The target is an antibiotic biosynthesis monooxygenase from Hyphomicrobiales.

Target sequence: MAIKVVVQFKALKDRQEAFEAIMHSVSADLPGVSGCQGVEVLKDLDDACRFTLVESWENEAIHKAHIDGLIADGTWAMISGHLAEDPVSGYFQTL

Starting minibinder: SKEEEKAAILRRARLFFVVLGAHYSVDLKKAKGKKSKEEVLKKFLKKFIEGAEMFLKKLEAVN

Predicted starting complex, target first:
């Protein structure tokens, strides 16, 4: 059963522009990742450092494997270096 | 398919290198002095080479 992943990021102020560039790349490239069915990348209207991603995936296991791959190749560590807070995320089903 | 696997690898490589560039461009701007900037650049280059080798190996491994 297809699932939604909702992820919330808060970038460091001095890395906001760089992080936004990363978010543009995620928006362009995530839909092509195996098992990803789409992504909406949202920038908060009141806080330019806050971003929310709403991702659609075939299942939770495929999304976890995607994240494991980002961790394994060092991408996740570099993304996290832009953040003021640990990301908040969860898995959801559409009603 | 093999073509879909190769395309996925290339997209992951693109993400890796965009993130790499963003990360080290900020670090380079913040580095103070010639020696500190050189250290940032060396770290960038080492990570760039490591990433390039990793993704090339993955691409070649697609049967």

Every structure and outcome here comes from computational prediction and an assessment of the modelled interface, not from measurement.

Relative to the running best, for now the starting design, D27Y/K30Y probably binds worse. On the binder's first helix, Asp27 forms a salt bridge with the target's Arg15, and Lys30 forms one with the target's Asp14. The tyrosines only graze those partners. Trading both charge pairs for bulky, poorly engaged rings may cost more than a few new contacts elsewhere repay.

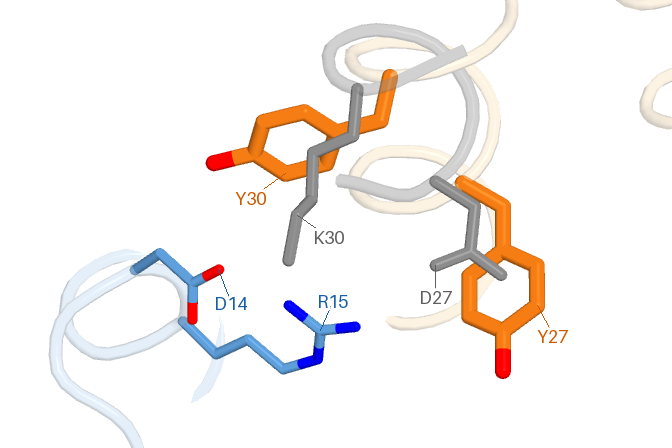
D27Y/K30Y beside target Asp14 and Arg15, with old side chains in gray, new ones in orange and target residues in blue. The close-ups each come from a single predicted structure, whose polar contacts are dashed; some don't hold up in repeat predictions, and the text doesn't count them.

A22T/D27G is worth a look, because it doesn't noticeably move predicted binding. The binder's Thr22 keeps alanine's contacts with target Ala18 and Ile22 and also reaches His82, while glycine gives up the salt bridge to target Arg15. Either that bridge matters little or the gains offset it. The starting design stays.

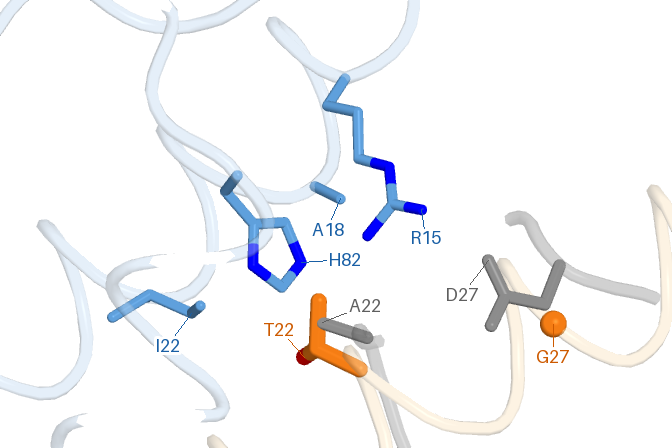
A22T/D27G with target Arg15, Ala18, Ile22 and His82.

For R12K/M54G, the computed call is worse. Both original residues meet the target's Asp73: Arg12 through a salt bridge, and Met54 by packing from the binder's second helix. Neither replacement holds a steady contact, even though lysine keeps the positive charge. Nearby binder residues pick up some packing, apparently too little, and either mutation could be responsible.

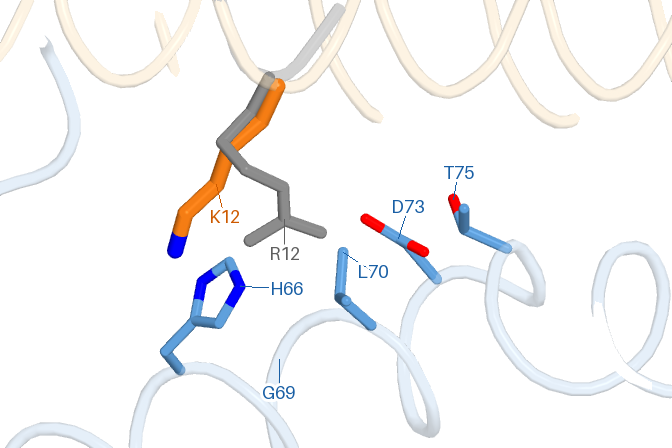
R12K near target His66, Leu70, Asp73 and Thr75.

The predicted affinity of R12V/V26L is compromised. The binder's Val12 touches target Val33 but cannot bridge to Asp73, while its Leu26 keeps target Arg15 and adds Ala18. The extra nonpolar contact does not rescue the pair. Since the previous step also removed Arg12, suspicion falls on that loss, though neither step isolates it.

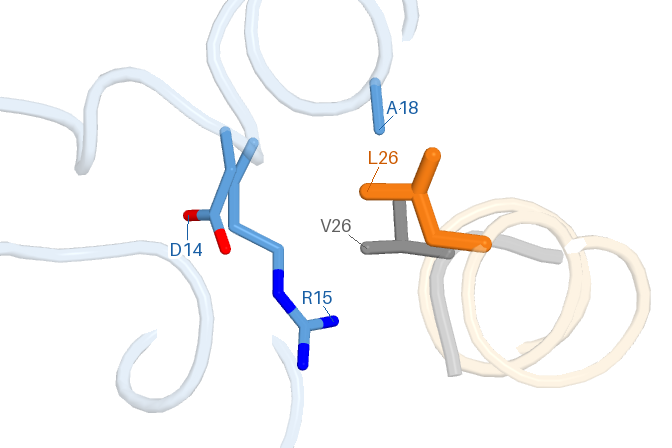
V26L beside target Asp14, Arg15 and Ala18.

With R14H/V19M, the modelled binder appears to hold the target less tightly. Histidine turns a salt bridge with target Asp29 into a hydrogen bond and some packing. The binder's Val19 nestles among target Ile22, Thr75, Met78 and Ile79, and methionine loses Met78 despite being longer. A compact, branched side chain may fit this patch better, although the histidine could also be to blame.

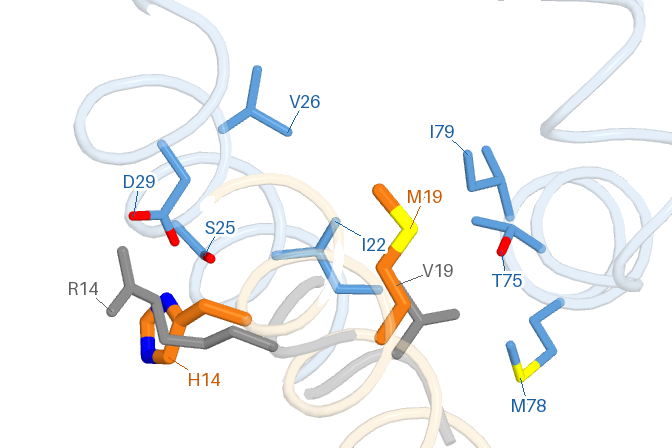
R14H/V19M with target Ile22, Asp29, Thr75, Met78 and Ile79.

By the model's reckoning, L15Y/F16V is a far weaker binder than the running best. The binder's Leu15 lightly brushes target Ser25, Val26, Asp29 and Leu70, and its Phe16 rests against target Asp73 and Met78. The variant cannot be placed reliably, so there are no new contacts to read. Burying a hydroxyl and removing a packed ring are both plausible costs.

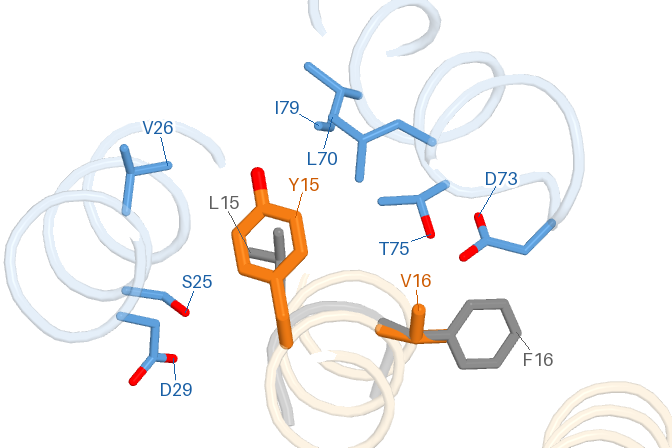
L15Y/F16V among target Val26, Asp29, Leu70, Asp73 and Thr75.

Relative to the running best, V26I/K30L is expected to bind far worse. Beforehand, the binder's Val26 lies against target Arg15, and its Lys30 pairs with target Asp14. Afterwards, the prediction settles on no trustworthy arrangement. The original contacts alone don't explain so large a drop.

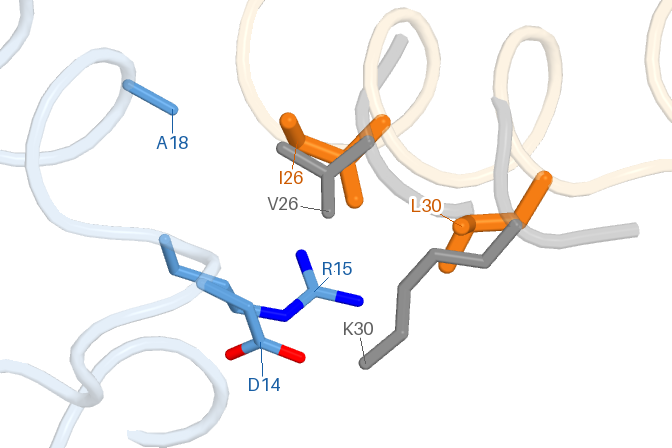
V26I/K30L near target Asp14, Arg15 and Ala18.

K30L alone deserves a look, because it leaves predicted binding about where it was. Leucine only skims target Asp14, losing the salt bridge, but it also removes a positive charge from beside target Arg15, and the effects may cancel. The mutation is not adopted here, but it points to V26I, alone or in combination, as the previous step's problem.

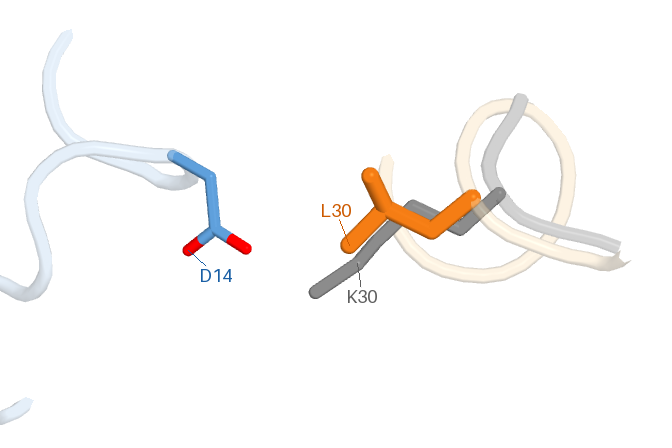
K30L beside target Asp14.

For A8M/K30L, the computed call is better. The binder's Ala8 has no steady partner, whereas methionine reaches Val33 in a target loop. Binder Leu30 again hardly meets target Asp14. Because K30L alone was neutral, the gain likely comes from the longer nonpolar side chain at position 8 and accompanying adjustments, such as binder Phe55 meeting target Asp73. Both mutations enter the running best.

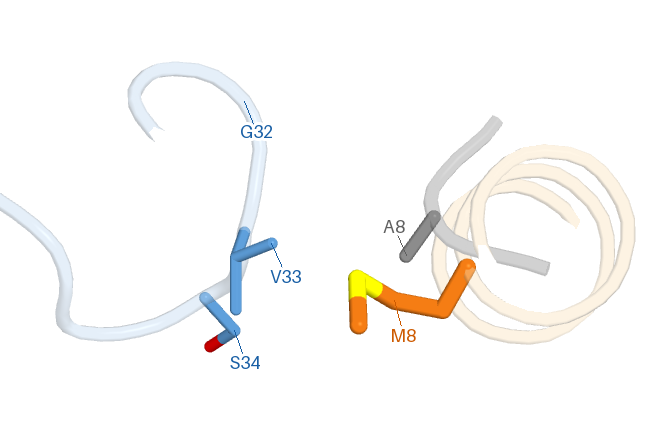
A8M with target Gly32, Val33 and Ser34.

The predicted affinity of F16A/V18A is severely compromised. The binder's Phe16 covers target Asp73 and Met78, while its Val18 only grazes target Ser25. With both cut back to alanine, no dependable complex emerges. The ring looks like the greater loss, echoing L15Y/F16V, but it has not been removed on its own.

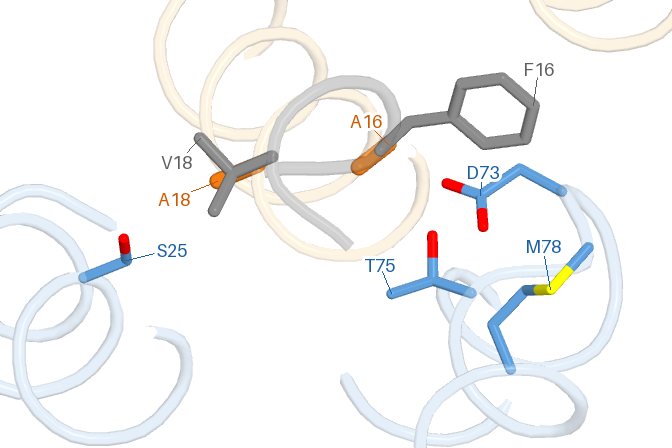
F16A/V18A with target Ser25, Asp73, Thr75 and Met78.

With L15F/A22F, the modelled binder appears to grip the target more tightly. In the running best, Leu15 leans on target Thr75; phenylalanine there also reaches Ile22, Val26, Leu70 and Ile79. At binder position 22, the new ring extends contact from target Ile22 to Ala18 and Ala21. Both rings seem to fill hydrophobic space that smaller side chains left open. They are carried forward together, and the credit cannot be divided.

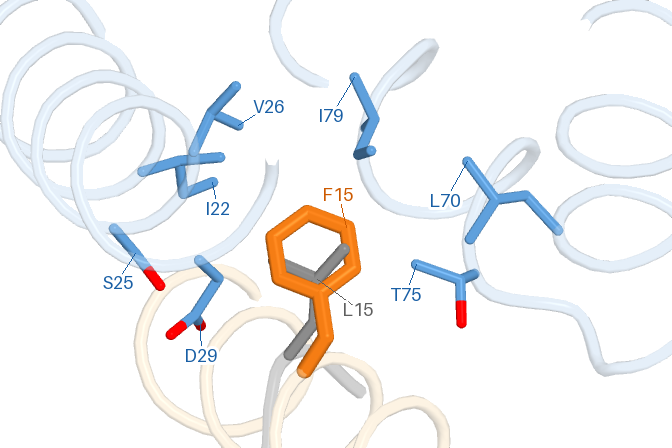
L15F among target Ile22, Val26, Leu70, Thr75 and Ile79.

By the model's reckoning, F15Y/V18A binds far more weakly than the running best. Its position on the target becomes uncertain. Binder Val18 had only a glancing contact with target Ser25, whereas binder Phe15 sat in a largely nonpolar pocket, where a hydroxyl could shed water without finding a hydrogen bond partner. That would fit both Tyr15 variants, although V18A has now also appeared in two large drops.

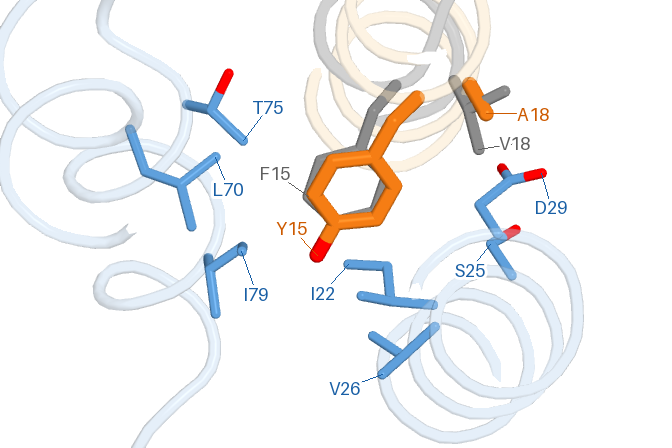
F15Y/V18A with target Ile22, Ser25, Val26, Leu70 and Ile79.

Relative to the running best, M8S/L30N is predicted to bind about the same. Serine gives up methionine's packing against target Val33 and Ser34. Meanwhile, asparagine makes a hydrogen bond to target Asp14, and binder Arg12 regains its salt bridge with target Asp73. Polar gains may balance the lost packing. The binder keeps Met8 and Leu30.

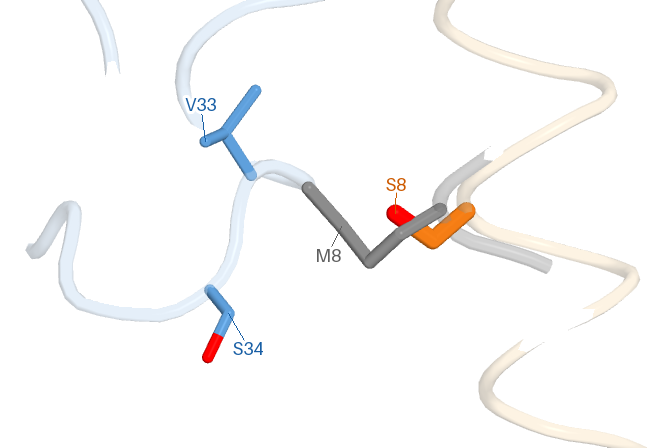
M8S beside target Val33 and Ser34.

V40I is worth a glance, because it doesn't appreciably shift computed binding. This position lies on the binder's second helix, and neither side chain steadily touches the target. A few contacts change elsewhere, but a conservative swap away from the interface has little to act on, and it is not kept.

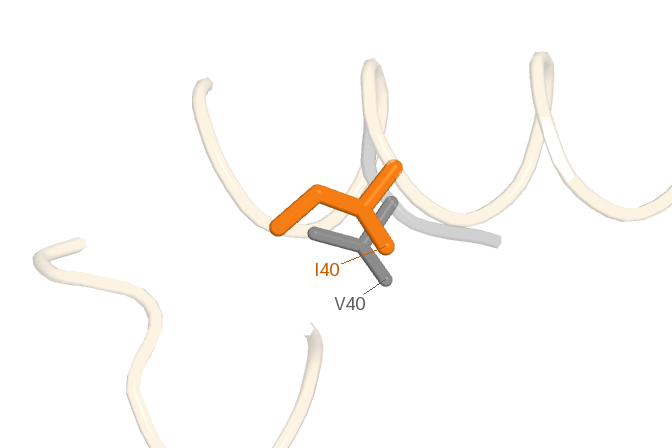
V40I, with no target residue close enough to draw.

For R12Y/V19T, the predicted call is worse. The binder's Arg12, now resting against target Gly69, becomes a tyrosine that hydrogen bonds to target His66 and touches Leu70. Threonine at binder position 19 keeps target Thr75 and Met78 but loses Ile22 and Ile79. It has valine's shape with a hydroxyl replacing a methyl, which may suit those isoleucines poorly, though losing Arg12 could matter too.

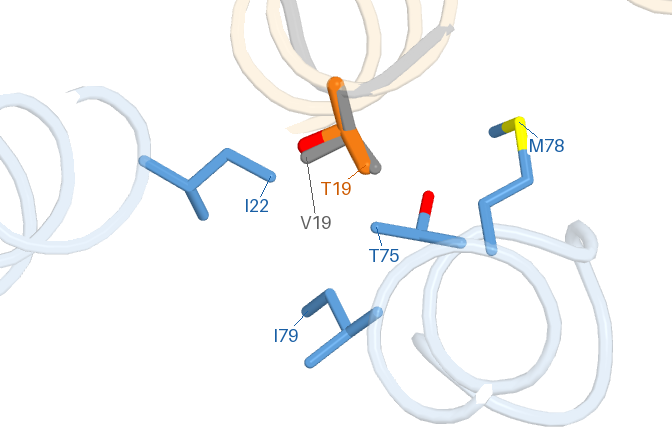
V19T among target Ile22, Thr75, Met78 and Ile79.

The predicted affinity of H23S is improved. The binder's His23 lies against target Met78 and His82 and hydrogen bonds to the Met78 backbone. Serine exchanges all that for a hydrogen bond to His82. Nearby, binder Val26 takes over from Phe22 against target Ala18, and binder Leu30 settles against target Asp14. The smaller side chain may let this end of the helix seat better. H23S joins the running best.

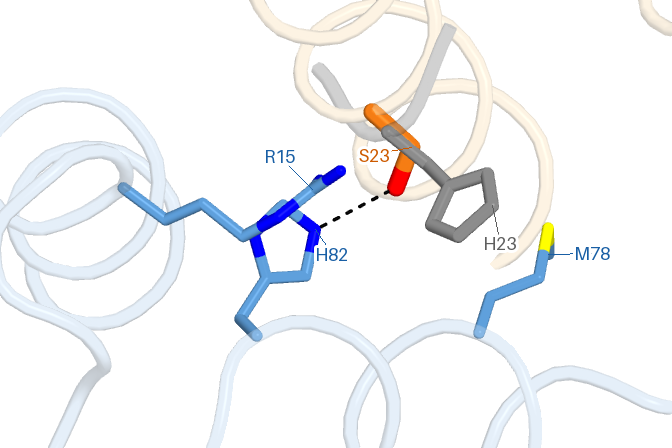
H23S with target Arg15, Met78 and His82.

With R11D/F16L, the binder appears in the prediction to bind less tightly. Its Arg11 hydrogen bonds to the backbone of target Asp29 and Gly32 and lies along Gly32 and Val33. Aspartate, short and negatively charged, scarcely reaches them. Leucine at binder position 16 keeps target Asp73 but loses Thr75 and Met78. Either loss could explain the result, and neither mutation is kept.

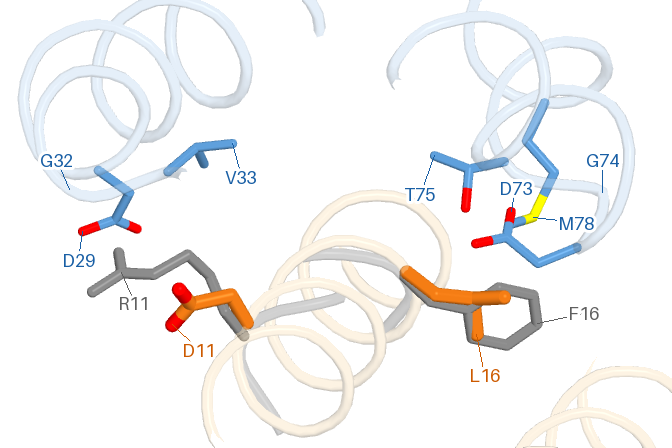
R11D/F16L with target Asp29, Gly32, Val33, Asp73, Thr75 and Met78.

By the model's reckoning, R14M/K29S is about as good a binder as the running best. Methionine drops the salt bridge to target Asp29, and serine loses a faint contact with target Glu17. However, binder Arg11 now bridges to that same aspartate, so a neighboring arginine may cover for the missing one. The running best is unchanged.

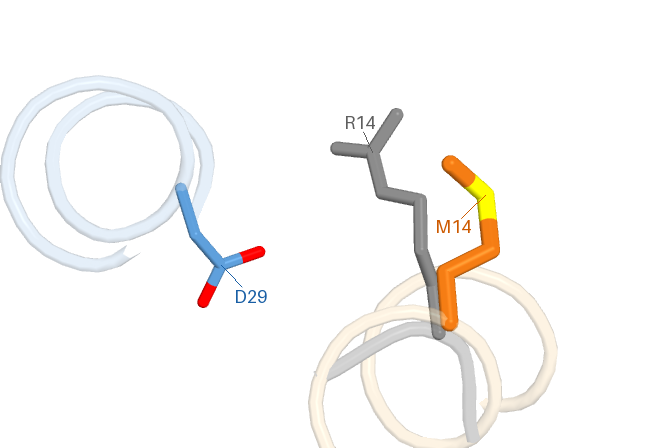
R14M beside target Asp29.

The best design overall carries A8M/L15F/A22F/H23S/K30L. It is predicted to bind far better than the start, with a confidently modelled interface.

Final sequence: SKEEEKAMILRRARFFFVVLGFSYSVDLKLAKGKKSKEEVLKKFLKKFIEGAEMFLKKLEAVN

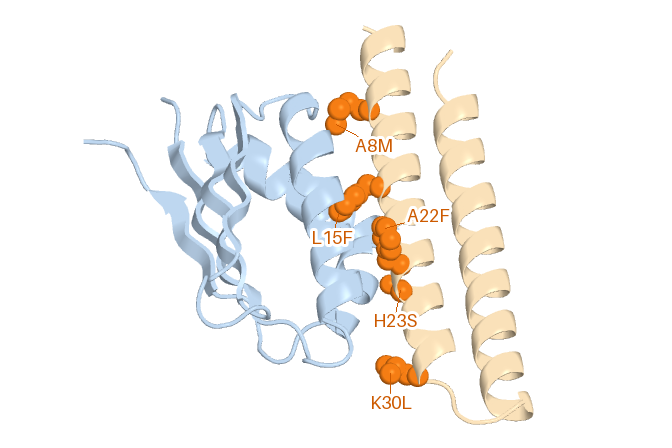
The final complex, with the target in pale blue, the binder in pale orange and side chains that differ from the start as orange spheres.

The predictions favor a binder whose first helix presents a hydrophobic center. Phe15 fills the pocket lined by target Val26, Leu70, Thr75 and Ile79, Phe16 covers target Asp73, Thr75 and Met78, compact Val19 meets target Ile22 and Ile79, and Phe22 lies over target Ala21 and Ile22. Beside this center, they favor a small hydrogen bonding serine at binder position 23, facing target His82.

Toward the edges, they favor keeping the binder's arginines at 11 and 12 and valine at 26, with a long nonpolar side chain at 8 to reach target Val33. Individual salt bridges from binder positions 14, 27 and 30 look more negotiable, at least when other interactions compensate.

The binder changes to avoid are tyrosine at 15, smaller side chains at 16 or 18, methionine or threonine at 19, aspartate at 11, isoleucine at 26, and paired tyrosines at 27 and 30. These warnings come from mutations made in pairs, so the pattern is firmer than any single entry: the predictions reward filling the target's nonpolar patches with nonpolar side chains of matching shape.